# Antibody substitutions against an XRE family regulator

The surface this antibody covered was mostly helical: one helix of the target, the loop leading out of it, and parts of the neighboring helices and turns, with charged and hydrophobic side chains lying close together. The target was a DNA-binding XRE family transcriptional regulator from Bacteroidota, possibly a single domain of it.

Target sequence: MQKERYDTFLKTVGNNVRSIRIEKGLTMEALANEAEIEYRQLGRIERGEVNTTIVSLLKIANVLEVNVSTFLLS

Starting antibody Fv: VH: QVQLVQSGAEVKKPGSSVKVSCKASGYTFTSLVISWVRQAPGQGLEYLGYINPKFGRTNYNDKFKGRVTITADKSTSTAYMELSSLRSEDTAVYYCARLLFAVNGDYDDVWGQGTMVTVSS VL: DVVMTQSPLSLPVTLGQPASISCRSSQSLLFNGGNEYLYWFQQRPGQSPRRLIYKVSNRDSGVPDRFSGSGSGTDFTLKISRVEAEDVGVYYCMQLLKNSVTFGQGTKLEIK

This is the structural model for those sequences.
Amino acid sequence: MQKERYDTFLKTVGNNVRSIRIEKGLTMEALANEAEIEYRQLGRIERGEVNTTIVSLLKIANVLEVNVSTFLLS
Amino acid sequence: QVQLVQSGAEVKKPGSSVKVSCKASGYTFTSLVISWVRQAPGQGLEYLGYINPKFGRTNYNDKFKGRVTITADKSTSTAYMELSSLRSEDTAVYYCARLLFAVNGDYDDVWGQGTMVTVSS
Amino acid sequence: DVVMTQSPLSLPVTLGQPASISCRSSQSLLFNGGNEYLYWFQQRPGQSPRRLIYKVSNRDSGVPDRFSGSGSGTDFTLKISRVEAEDVGVYYCMQLLKNSVTFGQGTKLEIK
């Protein structure tokens, strides 16, 4: 119910992060290194498997040069 | 408005190299990948590779790996594609383009005008 | 390397009739149930290419509703519901899997 909506939202966020990373020509390793996020944690974020922090998303957004709100849009 | 302006046509001999420039304007140069695509006369599109100008990271089509070098100069907002060991089958129009996907559809594709490279003896 | 195979390579169509172009990849473009980075481009005679469709089915700005994309995995389709004279040109699919980019061979659409 509410948990299913949250999981769907996390997947949307993860898909958006992955799409922008690929579009920006960065591997997961490159983005993880530049954003100072552990490689496997970035993988979990992209797959929507973790309720990540707003700060983690901001670090990613800064490296990708997009507004962090871009990750939140469906 | 966003523009990609390429250097002029070139005539080259087999075995030489060519370096085509692509000057970007109207957006933040470091924010998006620049792709290089070619088209031989009467033929289809062929992807050469891309560069992320912010980090200098490249990816090349394996067919051209070892012969193609893509670089970027952030100070002039200019990308370059160099193709070495030229052969007659490298005769083509070479495009730079900002064509890879934007999540929100905010980034229309933008193509340079094309640079004709003719390789002949 | 991912090979993209288009069918047909030549497509004569009667004005006002539908057209369908197939694109098949040598590997699945699907990753972890997420987006598939399959694009469609149009190149009108004498012009630079233009992107029509991104991520399988999303029309770019200014692309008419008569263009639609569909598919998943290895099989993708571009449809034109009613072909107009301005649709003459060559259509290419393009894939982006793990930062590797390749085009299909192209499909030449002509009015017969």
């Amino acid at each position: 119910m509410q948990k299913e909506r949250y999981d769907t939202f996390l997947k949307t966020v993860g898909n958006n992060v992955r799409s922008i990373r690929i579009e920006k020509g960065l591997t997961m390793e490159a983005l993880a290194n530049e954003a100072e996020i552990e490689y496997r944690q970035l993988g979990r974020i992209e797959r929507g498997e973790v309720n990540t922090t707003i700060v983690s998303l901001l670090k990613i957004a800064n490296v990708l040069e997009v507004n962090v709100s871009t990750f939140l849009l469906s | 408005q966003v523009q990609l302006v390429q250097s002029g046509a070139e005539v080259k001999k087999p075995g030489s190299s060519v370096k085509v420039s692509c000057k970007a304007s109207g957006y933040t140069f470091t924010s998006l990948v620049i792709s290089w695509v070619r088209q031989a006369p009467g033929q289809g599109l062929e992807y050469l590779g891309y560069i992320n100008p912010k980090f200098g990271r490249t990816n090349y089509n394996d067919k051209f790996k070892g012969r193609v070098t893509i670089t970027a100069d952030k100070s002039t907002s200019t990308a370059y594609m160099e193709l070495s060991s030229l052969r007659s089958e490298d005769t083509a129009v070479y495009y730079c383009a900002r064509l890879l996907f934007a999540v929100n559809g905010d980034y229309d594709d933008v193509w340079g005008q094309g640079t004709m490279v003719t390789v002949s003896s | 390397d991912v090979v993209m195979t288009q069918s047909p390579l030549s497509l004569p169509v009667t004005l006002g009739q539908p057209a369908s172009i197939s694109c098949r990849s040598s590997q699945s473009l699907l990753f972890n149930g997420g987006n598939e980075y399959l694009y469609w481009f149009q190149q009108r005679p004498g012009q630079s290419p233009r992107r029509l469709i991104y991520k399988v089915s999303n029309r770019d700005s200014g692309v008419p509703d008569r263009f639609s994309g569909s598919g998943s995995g290895t099989d993708f389709t571009l449809k034109i519901s009613r072909v107009e004279a301005e649709d003459v040109g060559v259509y290419y699919c393009m894939q982006l899997l793990k930062n590797s980019v390749t085009f299909g061979q192209g499909t030449k659409l002509e009015i017969k």

All structures here were computed, so every effect on binding was a prediction, not a measurement. Numbering ran sequentially along each chain, with VH or VL marking the antibody's residues.

At the outset, VH lay over target Glu23 through Leu26 and reached Glu34 and Glu65, while VL met Arg18, Ser19, Ile22 and Arg47. Each trial was built on, and compared with, the best design so far: the reference.

## Trial 1: VH Arg57Ile

VH Arg57, in CDR-H2, rested against target Ala30 and formed a salt bridge with Glu34. Substituting isoleucine gave a predicted gain and became the reference. The new side chain only grazed target Gly25, Leu26 and Ala30, and VL Asn35 lost a hydrogen bond to Ser19, so the contacts did not explain the gain.

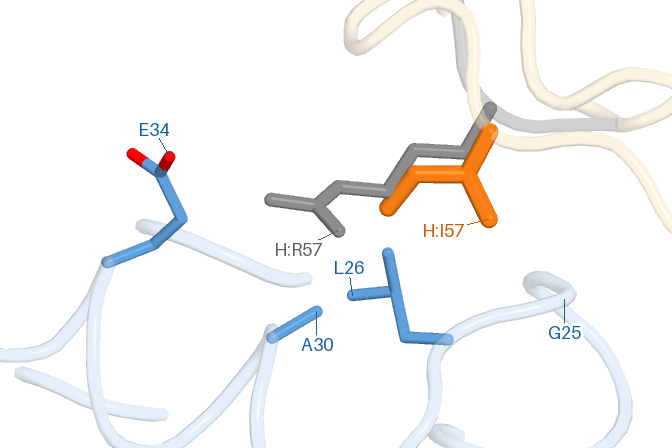
VH Arg57Ile near target Gly25, Leu26, Ala30 and Glu34, with the old side chain gray, the new orange and the target blue. Each close-up shows one of several predicted models, with close polar atoms joined by dashes; the text counts only contacts that most of the models share.

## Trial 2: VH Phe55Asp and VL Gly34Lys

VH Phe55 lay against target Leu26, Glu34 and Val63, whereas VL Gly34 hardly reached Asn15. The result was a large predicted loss. No reliable pose emerged. Trading a ring for an acid beside target Glu34 plausibly cost packing and added repulsion, though the lysine may have contributed.

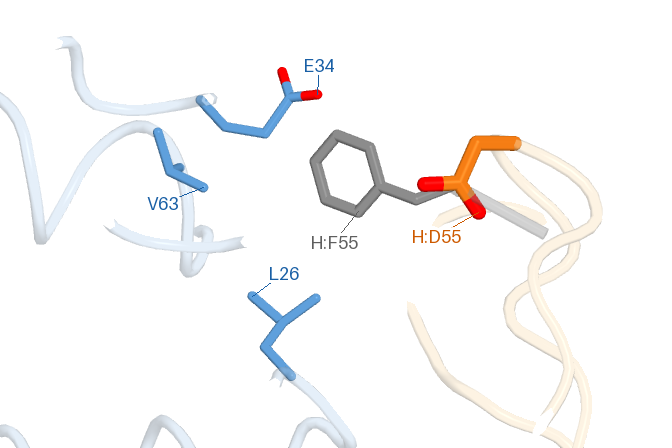
VH Phe55Asp, overlaid on the earlier pose, with target Leu26, Glu34 and Val63.

## Trial 3: VH Phe55Lys and VL Tyr39Lys

Lysines replaced both that same phenylalanine and VL Tyr39, which hydrogen-bonded to target Glu23. A large predicted loss followed, and the antibody could not be placed with confidence. Positive charges near the target's glutamates apparently could not make up for the two missing rings.

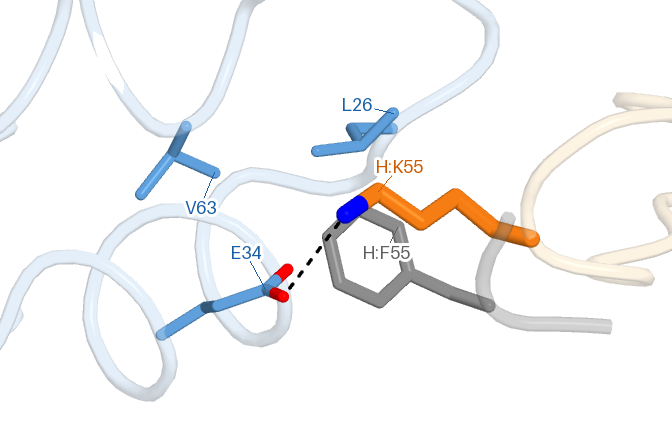
VH Phe55Lys with target Leu26, Glu34 and Val63.

## Trial 4: VH Leu100Arg and VL Lys98Glu

VH Leu100, in CDR-H3, just brushed target Glu23, and VL Lys98, in CDR-L3, had no steady partner. The pair produced a predicted gain and was carried forward. VH Arg100 formed a salt bridge with target Glu23, and VL Glu98 another with Arg21, while the VH Phe101 backbone gained a hydrogen bond to Glu23. Complementary charges probably helped, though neither substitution was tested alone.

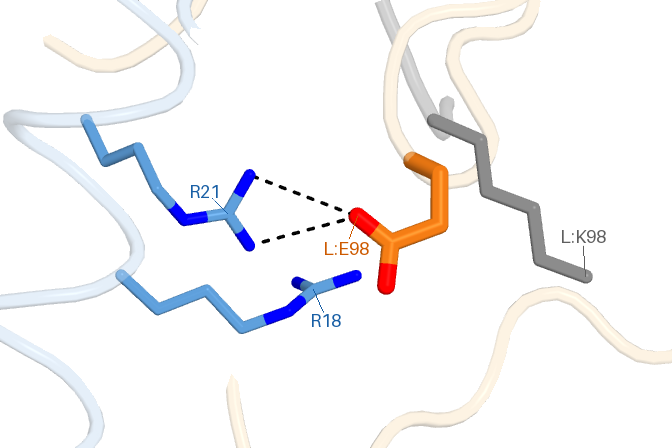
VL Lys98Glu with target Arg18 and Arg21.

## Trial 5: VH Arg100Phe and VL Tyr37Leu

VH Arg100 held its bridge to target Glu23, while VL Tyr37, in CDR-L1, hydrogen-bonded to Ser19 and leaned on Ile22. Replacing them brought a predicted gain, and this variant became the reference. VH Phe100 pressed against target Glu23, VL Leu37 spanned Ser19, Ile22 and Glu23, and VH Leu32 and Val33 gained packing against Lys24. A closer nonpolar fit along the helix may have outweighed the lost polar bonds.

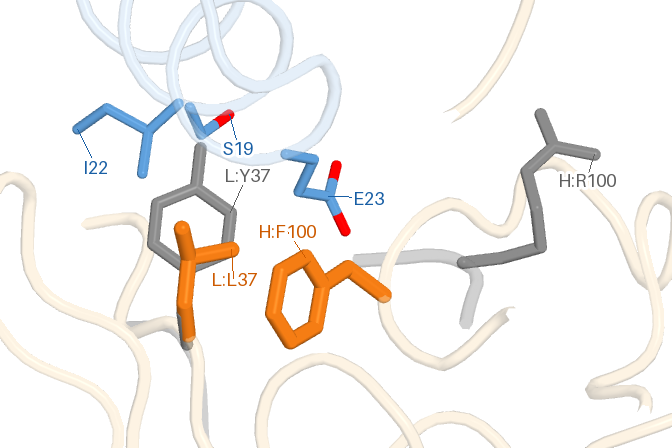
VL Tyr37Leu and VH Arg100Phe with target Ser19, Ile22 and Glu23, the old binder overlaid on the new pose.

## Trial 6: VL Asn35Leu and VL Leu37Asn

VL Asn35 hydrogen-bonded to target Asn16, Ser19 and the Asn15 backbone, and VL Leu37 covered Ser19, Ile22 and Glu23. Swapping them left predicted binding about level, so the reference stayed. VL Leu35 lay against target Asn16 and Ser19, while VL Asn37 and Lys55 both bonded to Ser19, perhaps compensating.

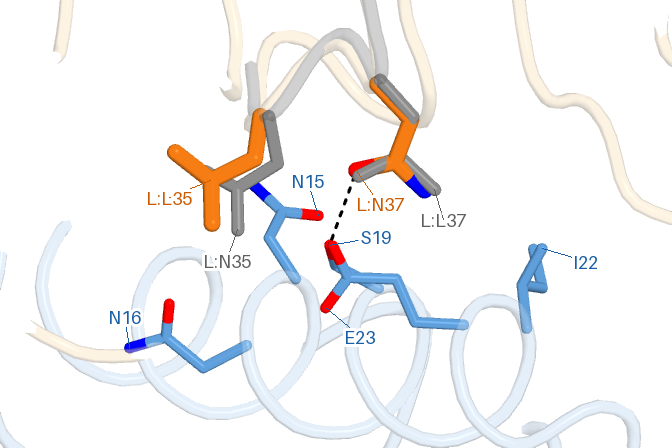
VL Asn35Leu and Leu37Asn with target Asn15, Asn16, Ser19, Ile22 and Glu23.

## Trial 7: VL Leu97Val

VL Leu97 made only glancing contact with target Ile22. Valine made no appreciable difference to the prediction and was not kept. Its contact was equally faint, suggesting that this side chain bore little load.

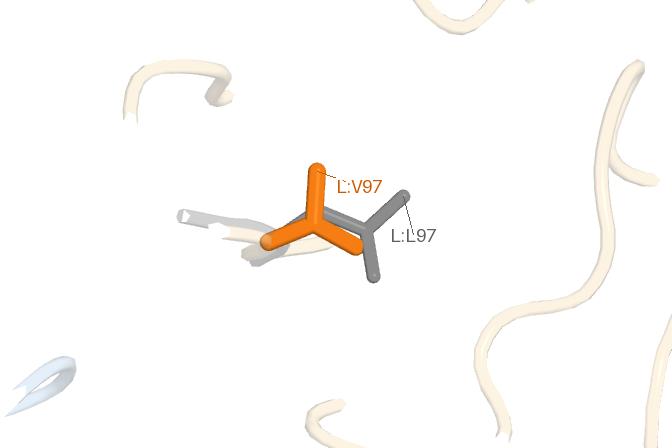
VL Leu97Val, with no target residue close enough to draw.

## Trial 8: VL Phe31Leu and VL Asn35Asp

VL Phe31 lay across target Arg18, Glu46 and Arg47, and VL Asn35 bonded to Asn15, Asn16 and Ser19. The prediction was essentially unchanged, and the reference stood. VL Leu31 retained only target Arg18, and VL Asp35 skimmed Asn16 and Ser19, so the lost contacts seemed dispensable.

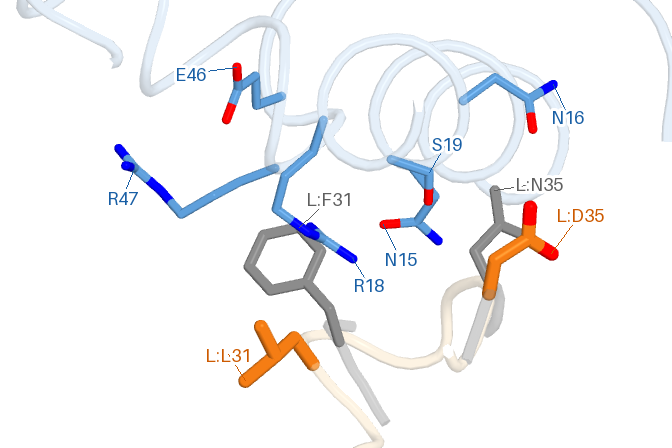
VL Phe31Leu and Asn35Asp with target Asn15, Asn16, Arg18, Ser19, Glu46 and Arg47.

## Trial 9: VH Val103Ile

VH Val103 sat against target Thr70. Isoleucine gave neither a predicted gain nor a loss and was set aside. It met the same threonine, its extra carbon apparently finding nothing more to cover.

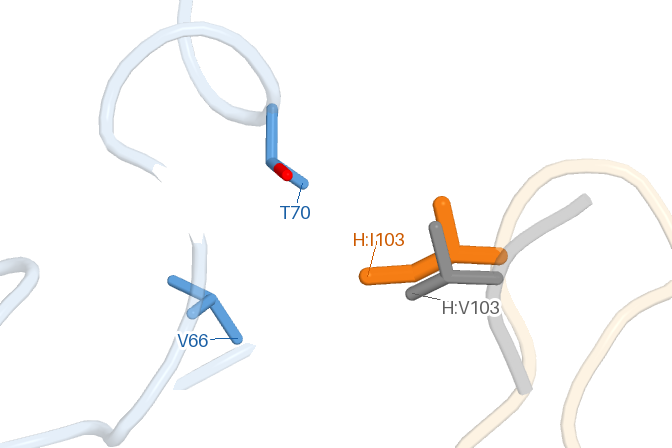
VH Val103Ile with target Val66 and Thr70.

## Trial 10: VH Phe55His

In the reference, VH Phe55 contacted target Leu26 and Glu34. With histidine, predicted binding held steady, and the reference remained. The new ring still covered target Leu26 and hydrogen-bonded to Glu34, which also gained a salt bridge from VH Lys54. Set beside the aspartate and lysine variants, this hinted that a ring suited the site, although both of those carried second substitutions.

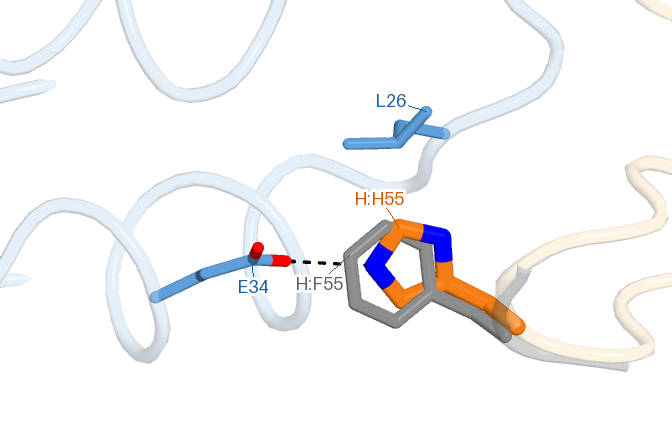
VH Phe55His with target Leu26 and Glu34.

## Trial 11: VH Phe100Leu and VH Ala102Thr

VH Phe100 rested on target Glu23, which VH Ala102 scarcely reached. The pair was predicted to be neutral and was not adopted. Leucine kept the packing, and threonine bonded to target Glu23 through backbone and side chain. That may have been offset as VL Lys55 lost its bridge to Glu23 and VH Phe101 lost contact with Ile20 and Glu23.

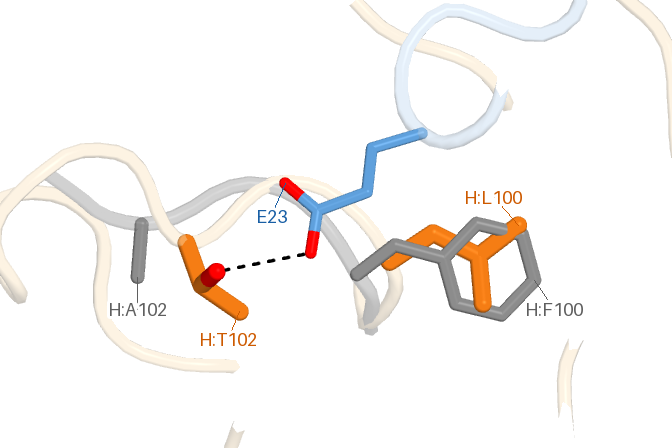
VH Ala102Thr and Phe100Leu with target Glu23.

## Trial 12: VH Lys54Gln and VL Phe31Asn

VH Lys54 formed a salt bridge with target Glu65, and VL Phe31 covered Arg18, Glu46 and Arg47. Here the predicted loss was large, with no dependable pose to inspect. Removing the charge, the hydrophobic cover over target Arg18, or both could have been responsible.

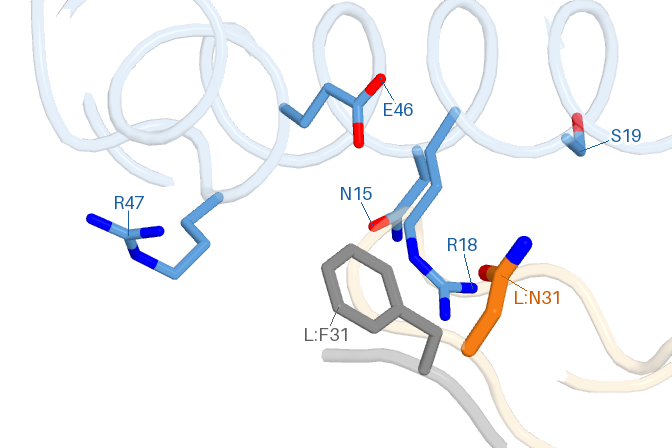
VL Phe31Asn, overlaid on the earlier pose, with target Asn15, Arg18, Ser19, Glu46 and Arg47.

## Trial 13: VH Phe101Tyr

VH Phe101 nestled among target Ile20, Glu23, Lys24 and Val66. Tyrosine roughly tied with the reference in predicted binding and did not replace it. All those contacts survived, suggesting that the ring did the work and the hydroxyl was simply tolerated.

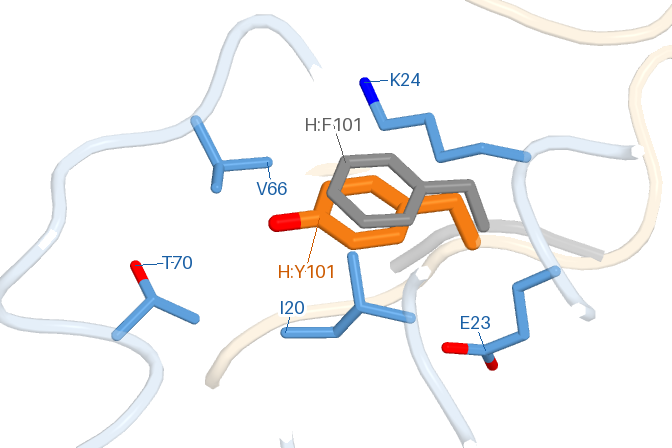
VH Phe101Tyr with target Ile20, Glu23, Lys24, Val66 and Thr70.

## Trial 14: VH Asn52Gln and VH Val103Ile

VH Asn52 hydrogen-bonded to the backbone of target Lys24, and VH Val103 touched Thr70. The prediction hardly moved, leaving the reference in place. Isoleucine again met target Thr70, while glutamine exchanged the hydrogen bond for packing against Gly25 and Leu26, seemingly an even trade.

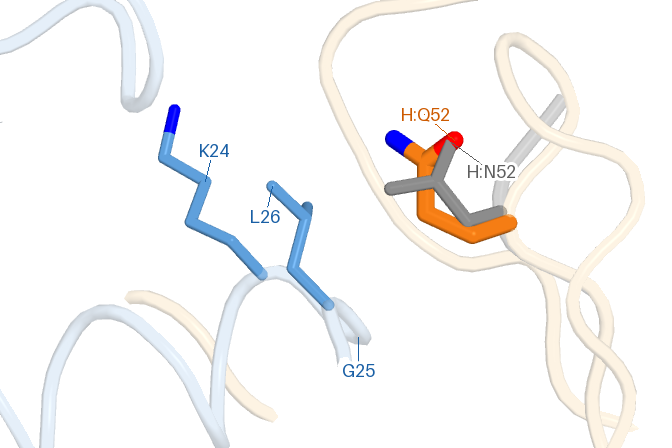
VH Asn52Gln with target Lys24, Gly25 and Leu26.

## Trial 15: VH Val33Glu

VH Val33, in CDR-H1, leaned on target Lys24. Glutamate came out about even in the prediction and was dropped. It formed no bridge with that lysine and merely brushed target Glu23, while VH Ser31 and VL Tyr39 each lost a hydrogen bond. The contacts left this tolerance unexplained.

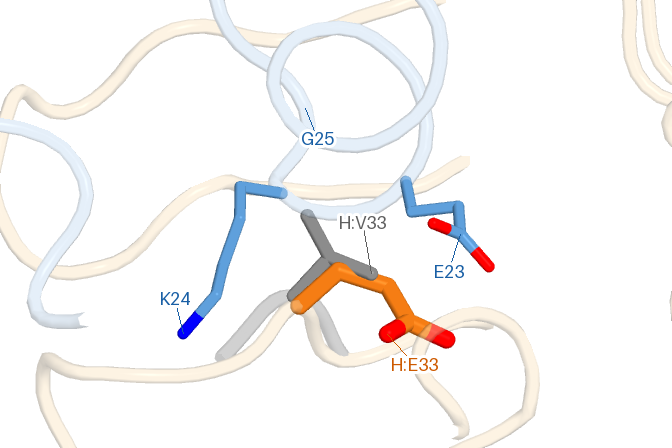
VH Val33Glu with target Glu23, Lys24 and Gly25.

## Trial 16: VL Asn35Ala

This substitution removed the VL Asn35 amide, which bonded to target Asn15, Asn16 and Ser19. Predicted binding stayed much the same, and the reference was retained. Alanine simply rested against target Asn15. The hydrogen bonds probably added little over those that water could supply.

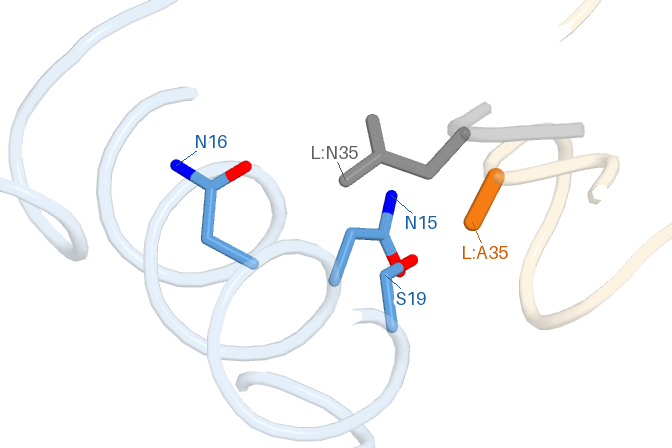
VL Asn35Ala with target Asn15, Asn16 and Ser19.

## Trial 17: VH Asn52Tyr and VL Leu37Val

VH Asn52 bonded to the target's Lys24 backbone, and VL Leu37 spanned Ser19, Ile22 and Glu23. Together the substitutions caused a large predicted loss. Valine kept the same partners, but tyrosine gave up the bond and lay on target Leu26, and VH Leu32 and Phe101 lost packing along the helix. Since glutamine had shed that bond harmlessly, tyrosine's bulk or valine's shorter reach seemed a likelier cause.

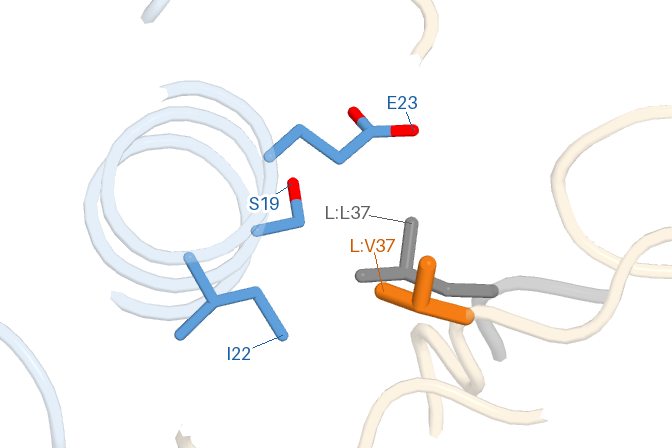
VL Leu37Val with target Ser19, Ile22 and Glu23.

## Trial 18: VL Gly34Leu and VL Asn35His

VL Gly34 lay just within reach of target Asn15, and VL Asn35 bonded to Asn15, Asn16 and Ser19. No clear predicted gain or loss resulted, and neither substitution was kept. Leucine settled against target Lys11 and Asn15, while histidine only skimmed Asn15 and Ser19. This stretch of CDR-L1 again appeared permissive.

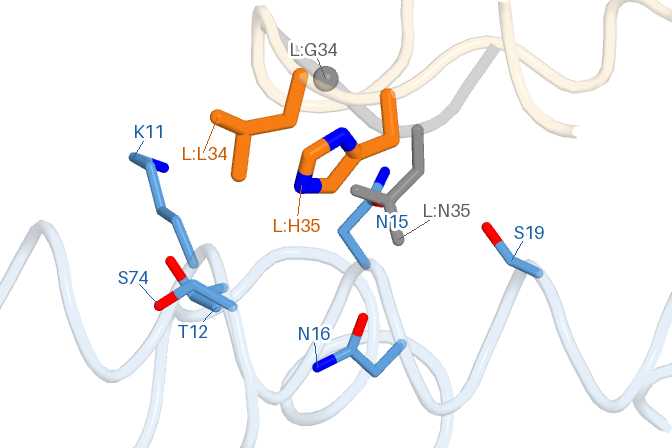
VL Asn35His and Gly34Leu with target residues including Lys11, Asn15, Asn16 and Ser19.

## The overall best design

The reference from trial 5 finished best, with a large predicted gain over the start. It differed by VH Arg57Ile, VH Leu100Phe, VL Tyr37Leu and VL Lys98Glu.

Final sequence: VH: QVQLVQSGAEVKKPGSSVKVSCKASGYTFTSLVISWVRQAPGQGLEYLGYINPKFGITNYNDKFKGRVTITADKSTSTAYMELSSLRSEDTAVYYCARLFFAVNGDYDDVWGQGTMVTVSS VL: DVVMTQSPLSLPVTLGQPASISCRSSQSLLFNGGNELLYWFQQRPGQSPRRLIYKVSNRDSGVPDRFSGSGSGTDFTLKISRVEAEDVGVYYCMQLLENSVTFGQGTKLEIK

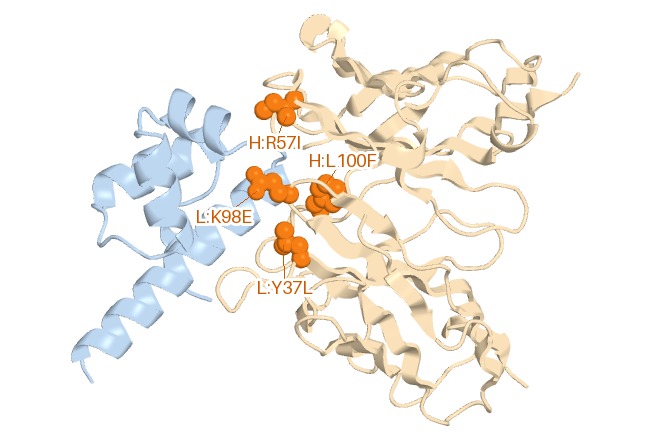
The whole final complex, with the target pale blue, the binder pale orange and side chains differing from the start as orange spheres.

## What this target wanted from a binder

The predictions favored nonpolar cover over the target helix from Ser19 to Lys24: leucine at VL 37, phenylalanine or perhaps leucine at VH 100, and an aromatic ring at VH 101. Around that cover, the favored design paired charges, with VL Glu98 meeting target Arg21, VH Lys54 meeting Glu65, and VL Lys55 meeting Glu23 alongside a hydrogen bond from VL Tyr39. Isoleucine was preferred to arginine at VH 57, while VL 35 accepted varied side chains.

Paired substitutions left individual credit uncertain, but the predictions also favored keeping a ring at VH 55 over target Leu26 and a hydrophobic side chain at VL 31 over Arg18. The variants to avoid were those that charged VH 55 along with a CDR-L1 position, neutralized VH Lys54 while making VL 31 polar, or combined a bulky ring at VH 52 with a shorter side chain at VL 37.